Researcher: A tryptophan on a helix is the most distinctive residue of the site on this target, a YlxR domain-containing protein from Nocardiopsaceae. The binder is a 118-residue nanobody, and numbering runs sequentially along each chain, with no antibody scheme.

The target sequence is: MRQRARLDASGRLSPVRTCVGCRSRAAQSDLVRLVVEDGVVTPDPTRRMPGRGAYLHSDPQCWESAERRKVWSRVFPVPAGGLDTSRVAARVAAASHVGVGQASR

The starting binder is: EVQLVESGGGLVQPGGSLTLSCAASGSTSIIAYTAWYRQAPGKKRELVAGILFLGSKNYADSVKGRFTISRDNAKNSVYLQMNSLRAEDTAVYYCAVFTDTYGIKQHWGQGTLVTVSS

Modeller: Nothing here is measured in a lab; structures and outcomes alike are computed predictions. Each mutant is made from, and compared with, the best design so far, the incumbent.

Researcher: What is the verdict on L52Y, in the binder's CDR2 loop?

Modeller: Unfavourable; predicted binding goes down. Tyrosine replaces a branched aliphatic side chain with a larger ring bearing a hydroxyl. Neither the starting binder nor this mutant is placed reliably on the target, so contacts cannot explain the loss.

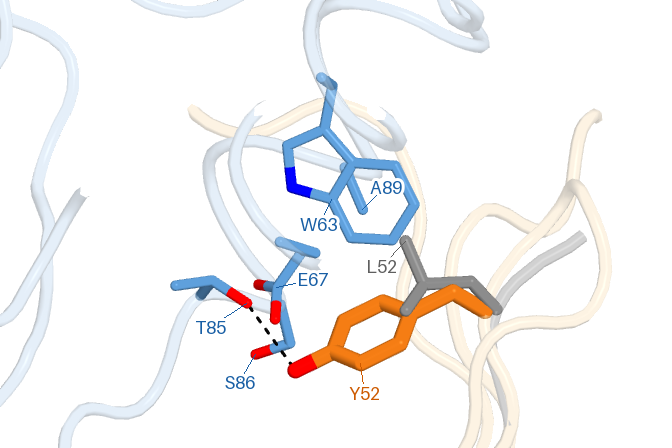
L52Y near target Trp63, Glu67 and Ala89, with the old binder laid onto the new pose, the old side chain gray, the new one orange and target residues blue. The close-ups each come from a single predicted structure, whose polar contacts are dashed; the description keeps to bonds found in a majority of the models.

Researcher: Does Y33S, in CDR1, make a weaker binder?

Modeller: Yes, it is predicted to be weaker. Serine keeps a hydroxyl but gives up the aromatic ring. Lost packing surface is a possible cause, though the docking is too uncertain to show it.

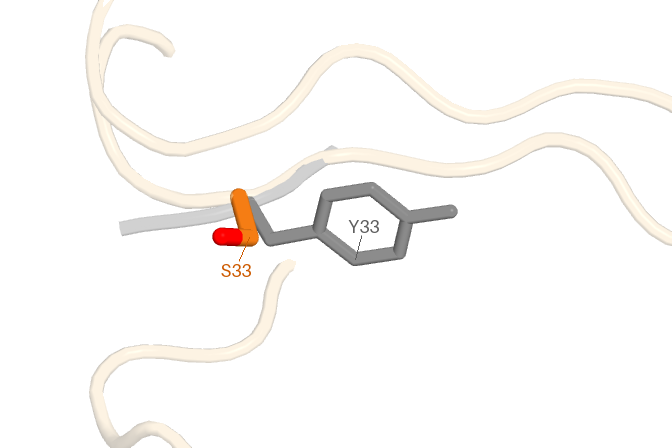
Y33S, with the old binder laid onto the new pose and no target residue close enough to draw.

Researcher: Judge N58G, in CDR2: does binding drop?

Modeller: Yes, modelled binding drops. Glycine removes the amide side chain and loosens the backbone, but there is no dependable pose to say whether either matters.

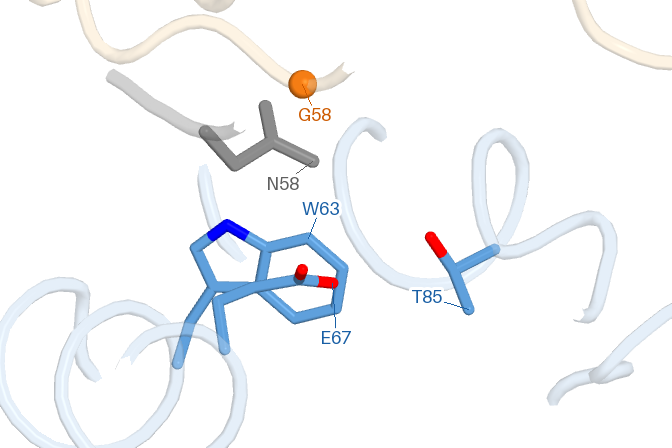
N58G beside target Trp63, Glu67 and Thr85.

Researcher: Does F53E, in the same loop, reduce affinity?

Modeller: Yes, predicted affinity decreases. A hydrophobic ring becomes a carboxylate, which is generally costly to bury. Whether it is buried here is unresolved.

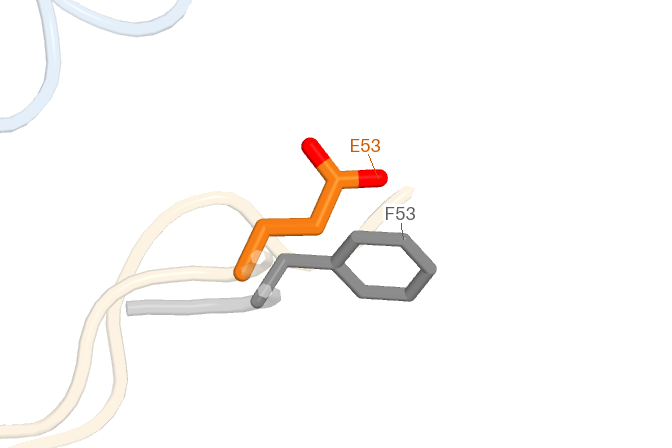
F53E, with the old binder overlaid on the new pose and no target residue within drawing range.

Researcher: Tell me whether T101I, in CDR3, gains or loses affinity.

Modeller: It loses predicted affinity. Isoleucine keeps threonine's branching and trades its hydroxyl for more hydrocarbon. The binder's placement stays uncertain, leaving the cause open.

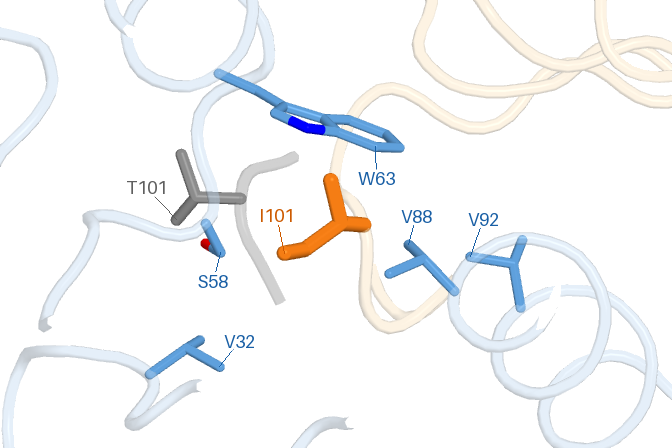
T101I near target Val32, Trp63 and Val92, with the old binder laid onto the new pose.

Researcher: Does N58W strengthen binding?

Modeller: No, computed binding gets weaker. The small CDR2 amide becomes a bulky indole, with no trustworthy contacts before or after.

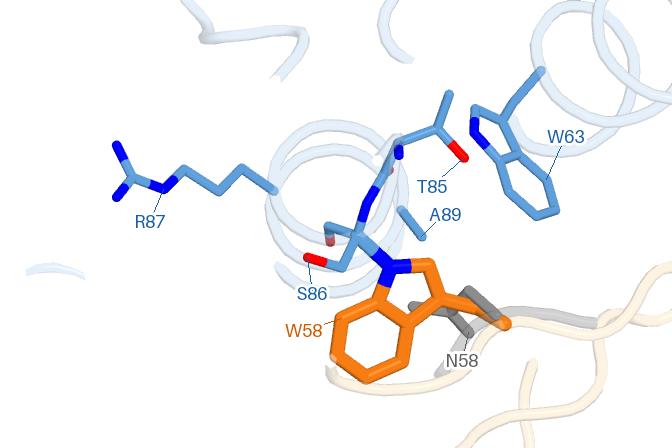
N58W near target Trp63, Thr85 and Ser86, with the old binder overlaid on the new pose.

Researcher: What verdict would you give N58Y?

Modeller: Unfavourable; expected binding falls. Tyrosine offers this CDR2 position both a ring and a hydrogen-bonding group, yet the complex remains poorly defined.

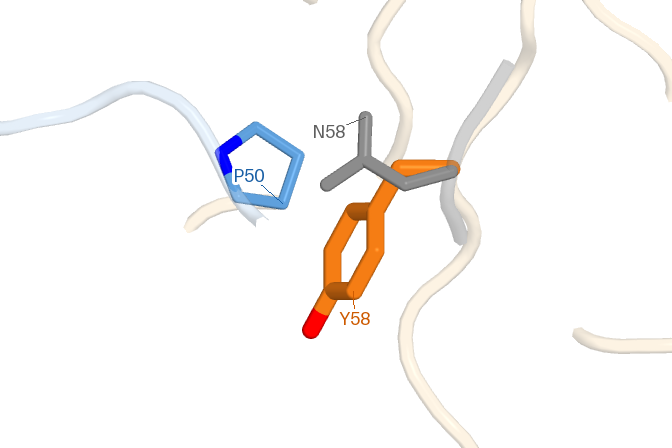
N58Y near target Pro50, with the old binder laid onto the new pose.

Researcher: Is the N58R mutant a weaker binder?

Modeller: Yes, weaker in the prediction. Arginine is long and positively charged and could in principle pair with an acidic target residue, but no reliable pose supports that.

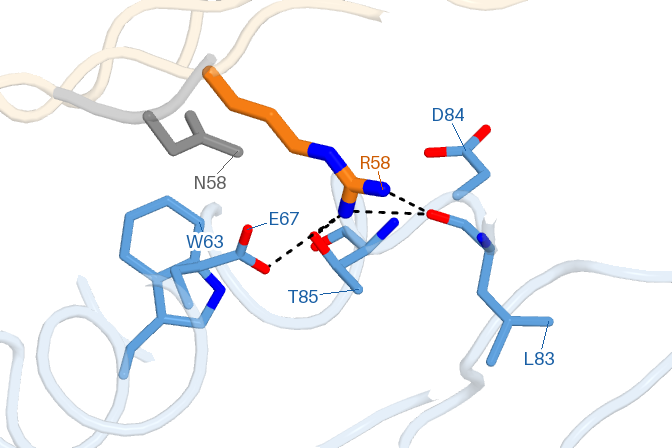
N58R beside target Trp63, Glu67 and Asp84.

Researcher: Judge T101M: does binding drop?

Modeller: Yes, predicted binding drops. Flexible methionine, like isoleucine, removes a hydroxyl from CDR3, though without a settled pose I cannot call that the cause. The starting binder is still the incumbent.

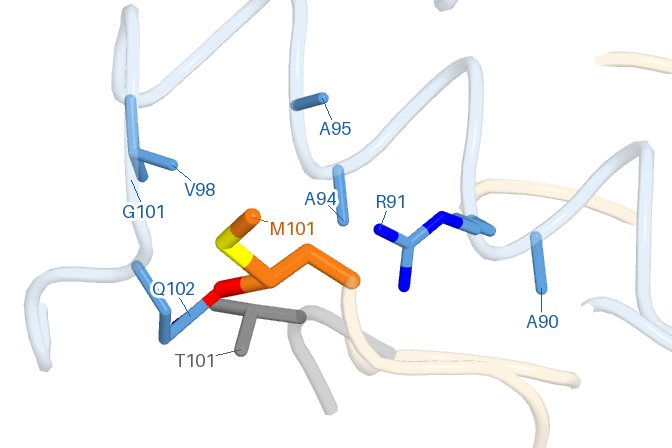
T101M near target Arg91, Ala94 and Val98.

Researcher: Does L54F, in CDR2, reduce affinity?

Modeller: No, predicted affinity increases. With leucine the binder had no reliable placement; now it has one, with its Phe54 resting against target Pro60, Ala93 and Ser96. A broad, flat ring plausibly covers these small helical residues better than leucine can. L54F is carried forward.

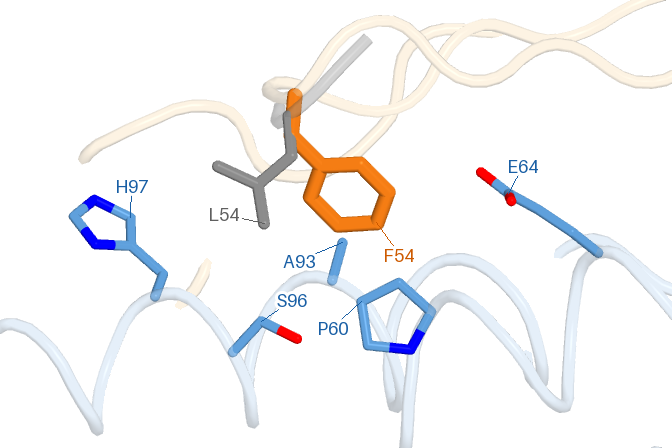
L54F among target Pro60, Ala93 and Ser96.

Researcher: Does A32I, in CDR1, gain or lose affinity?

Modeller: It gains a great deal of predicted affinity. Binder Ala32 touched only target Ala93, whereas Ile32 reaches Ala90, Ala93, Ala94 and His97. Alanines leave a helix face low and nonpolar, so a longer hydrophobic side chain probably fills the space above them.

Elsewhere, binder Ile104 picks up target Ala90 and Ala94. Binder Tyr33 loses target Ala90, binder Phe54 loses target Ala93, and binder Asn58 gives up a hydrogen bond to target Thr85. A32I joins L54F in the incumbent.

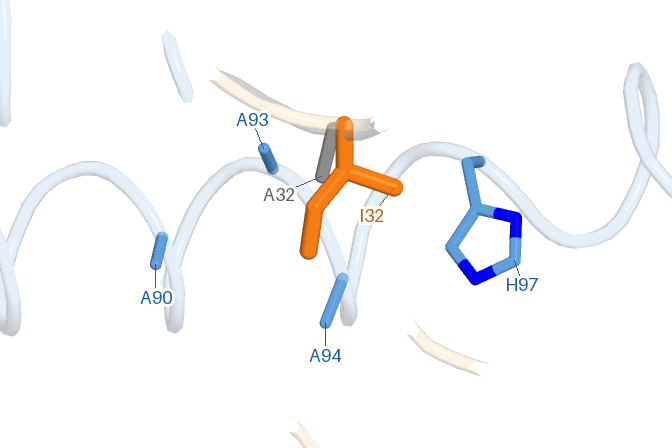
A32I beside target Ala90, Ala93, Ala94 and His97.

Researcher: On this incumbent, does N58W strengthen binding?

Modeller: No, modelled binding gets far weaker. Binder Asn58 lies against target Trp63 and Glu67, and tryptophan keeps both while adding a hydrogen bond to Glu67. Binder Phe54 also regains target Ala93, and binder Asp100 meets target Ala94. These added contacts do not explain the loss; the indole may be too bulky to sit comfortably.

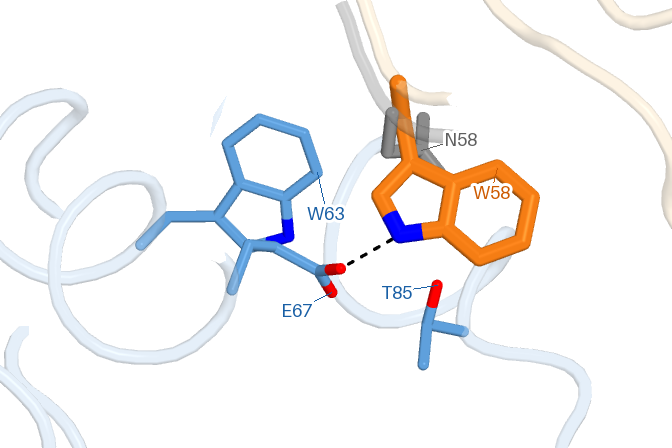
N58W beside target Trp63, Glu67 and Thr85.

Researcher: What is the verdict on F98M, in CDR3?

Modeller: Strongly unfavourable; predicted binding falls a long way. Methionine touches target Ser86 and Ala90, just as phenylalanine does. Binder Phe54 recovers target Ala93, and the hydrogen bond from binder Asn58 to target Thr85 returns. The contacts offer no clear cause, but a rigid ring may support this patch better than a flexible chain.

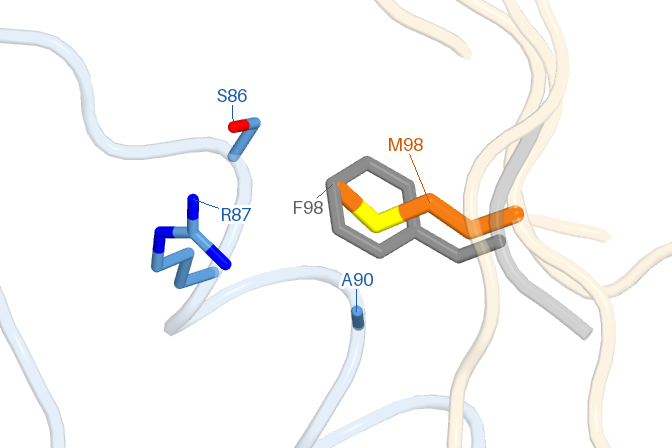
F98M near target Ser86, Arg87 and Ala90.

Researcher: Does N58H make this a weaker binder?

Modeller: Not weaker; it is predicted to be stronger. Histidine sits against target Trp63 and Glu67, as asparagine did, while binder Tyr33 regains target Ala90 and binder Asp100 reaches target Ala94. My inference is that a compact, polar ring suits the aromatic and acidic neighbours without the bulk of tryptophan. That also fits the losses with larger tyrosine and arginine, and with glycine, although those come from the starting binder. The incumbent now carries A32I, L54F and N58H.

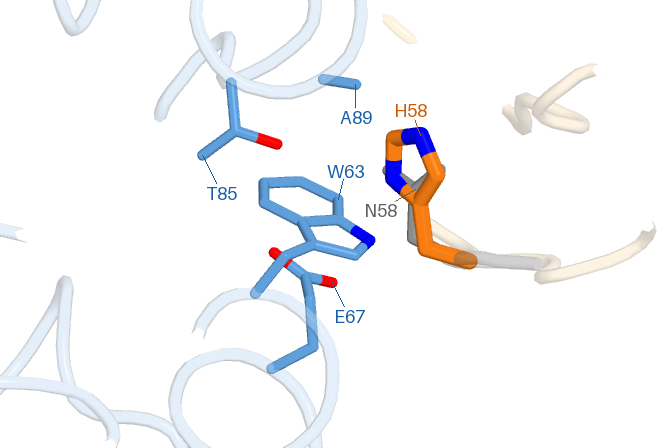
N58H among target Trp63, Glu67, Thr85 and Ala89.

Researcher: Judge D100Y, in CDR3: does binding drop?

Modeller: Yes, computed binding drops sharply. Binder Asp100 rests on target Ala94, and with tyrosine the binder no longer docks convincingly. The ring may not fit, or aspartate may help shape the loop.

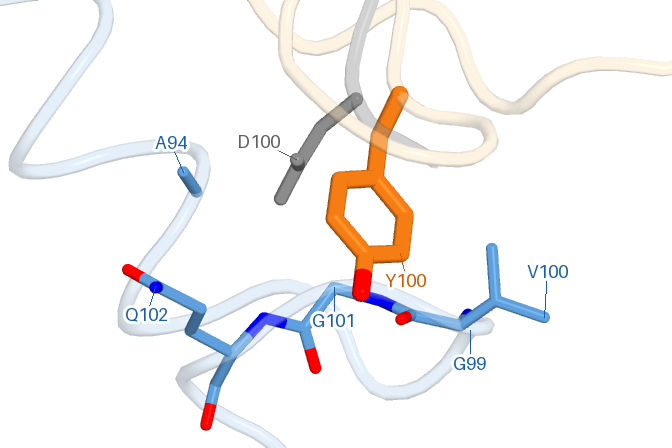
D100Y near target Ala94, Gly99 and Val100, with the mutant laid onto the earlier design's pose.

Researcher: Does I32T reduce affinity?

Modeller: Yes, predicted affinity decreases greatly. In the incumbent, Ile32 of CDR1 covers target Ala93, Ala94 and His97; with threonine the pose becomes unreliable. Threonine is also branched, but shorter and polar. Taken with the poorer showing of alanine, this suggests the position needs hydrophobic bulk.

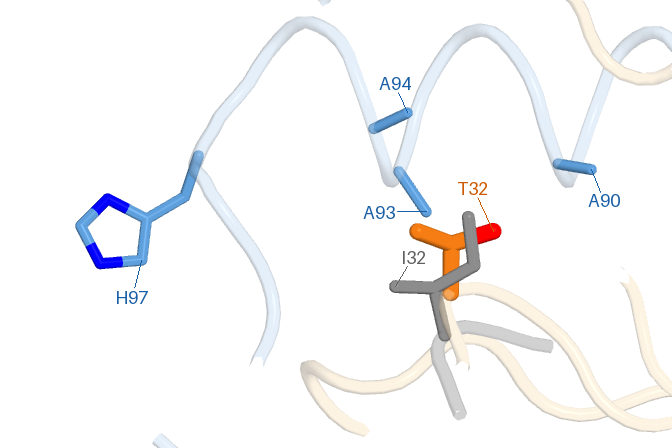
I32T beside target Ala90, Ala93, Ala94 and His97.

Researcher: Tell me whether S56E, in CDR2, gains or loses affinity.

Modeller: It loses heavily in predicted affinity. Binder Ser56 touches target Glu64 and hydrogen-bonds to it, while the mutant has no dependable placement. Glutamate would put a longer, negative side chain beside that carboxylate, so repulsion and crowding are both plausible.

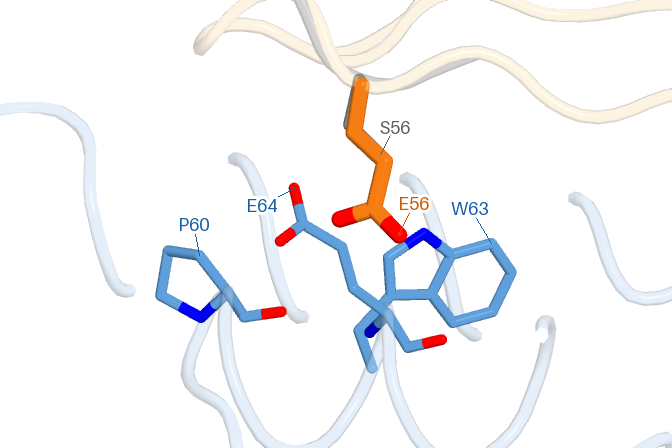
S56E near target Pro60, Trp63 and Glu64, with the mutant laid onto the earlier design's pose.

Researcher: Does S56H strengthen binding?

Modeller: No, expected binding gets much weaker. Histidine keeps serine's packing and hydrogen bond with target Glu64 and also touches target Pro60. Binder His58 gains a hydrogen bond to target Glu67, and binder Lys64 is no longer close to the like charge of target Lys70, though binder Asp100 loses target Ala94. Most of that looks helpful, so the contacts explain the result poorly. With glutamate also losing, small size may be what counts here.

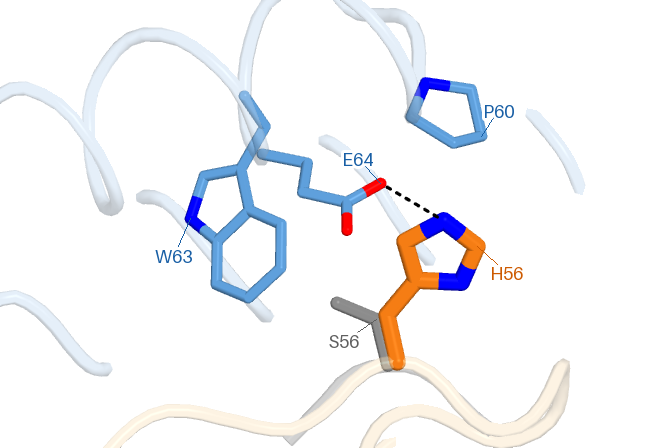
S56H beside target Pro60, Trp63 and Glu64.

Researcher: What verdict would you give Y33H, in CDR1?

Modeller: Very unfavourable; predicted binding goes down steeply. Binder Tyr33 spans target Ser86, Ala89 and Ala90, and with histidine the docking turns uncertain. A smaller, more polar ring probably covers that surface less well, consistent with serine's loss in the starting binder.

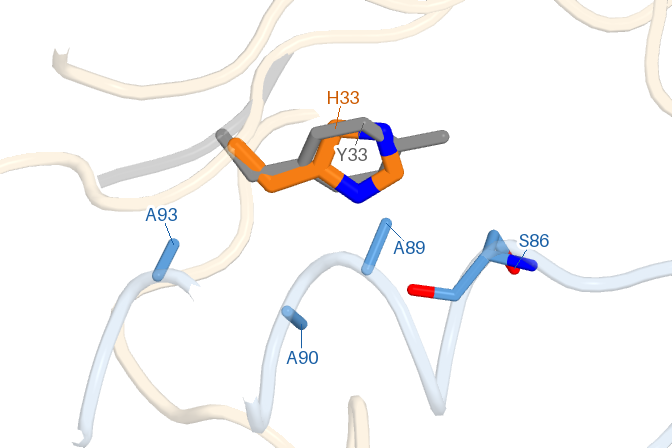
Y33H near target Ser86, Ala89 and Ala90, with the mutant laid onto the earlier design's pose.

Researcher: Which design ranks best overall?

Modeller: The one carrying A32I, L54F and N58H. Its predicted binding is far better than the starting binder's, and its interface is modelled with confidence.

Its sequence is: EVQLVESGGGLVQPGGSLTLSCAASGSTSIIIYTAWYRQAPGKKRELVAGILFFGSKHYADSVKGRFTISRDNAKNSVYLQMNSLRAEDTAVYYCAVFTDTYGIKQHWGQGTLVTVSS

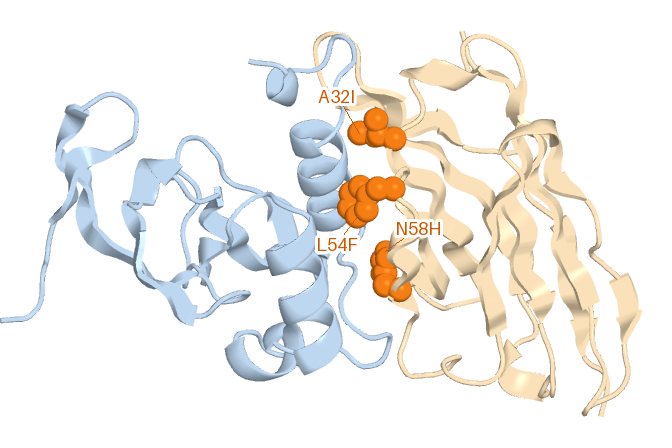
The whole final complex, with the target pale blue, the binder pale orange and the side chains changed by A32I, L54F and N58H as orange spheres.

Researcher: What does this target want from a binder?

Modeller: The predictions favour hydrophobic cover for the target helix bearing Ala89, Ala90, Ala93 and Ala94. On the binder, that means a bulky aliphatic at Ile32 and aromatic rings at Tyr33 and Phe98, supported by Leu52, Phe53 and Ile104. Binder Phe54 extends the cover to target Pro60 and Ser96.

Around target Trp63, Glu64 and Glu67, they favour compact polar side chains: binder Ser56 to hydrogen-bond with Glu64, and binder His58 against Trp63 and Glu67. The binder's framework contributes too, with Tyr37 hydrogen-bonding to target Ser86, Lys44 forming a salt bridge with target Asp38, and Leu47 lying along target Asp84 to Ser86. No mutant tests those positions or Ile104.

On the binder, the predictions argue against smaller or more polar residues at 32 and 33, losing the ring at 53 or 98, enlarging 52, 56 or 100, putting glycine or a large side chain at 58, and replacing Thr101 with isoleucine or methionine. They favour a side chain sized to its patch over one that merely adds contacts.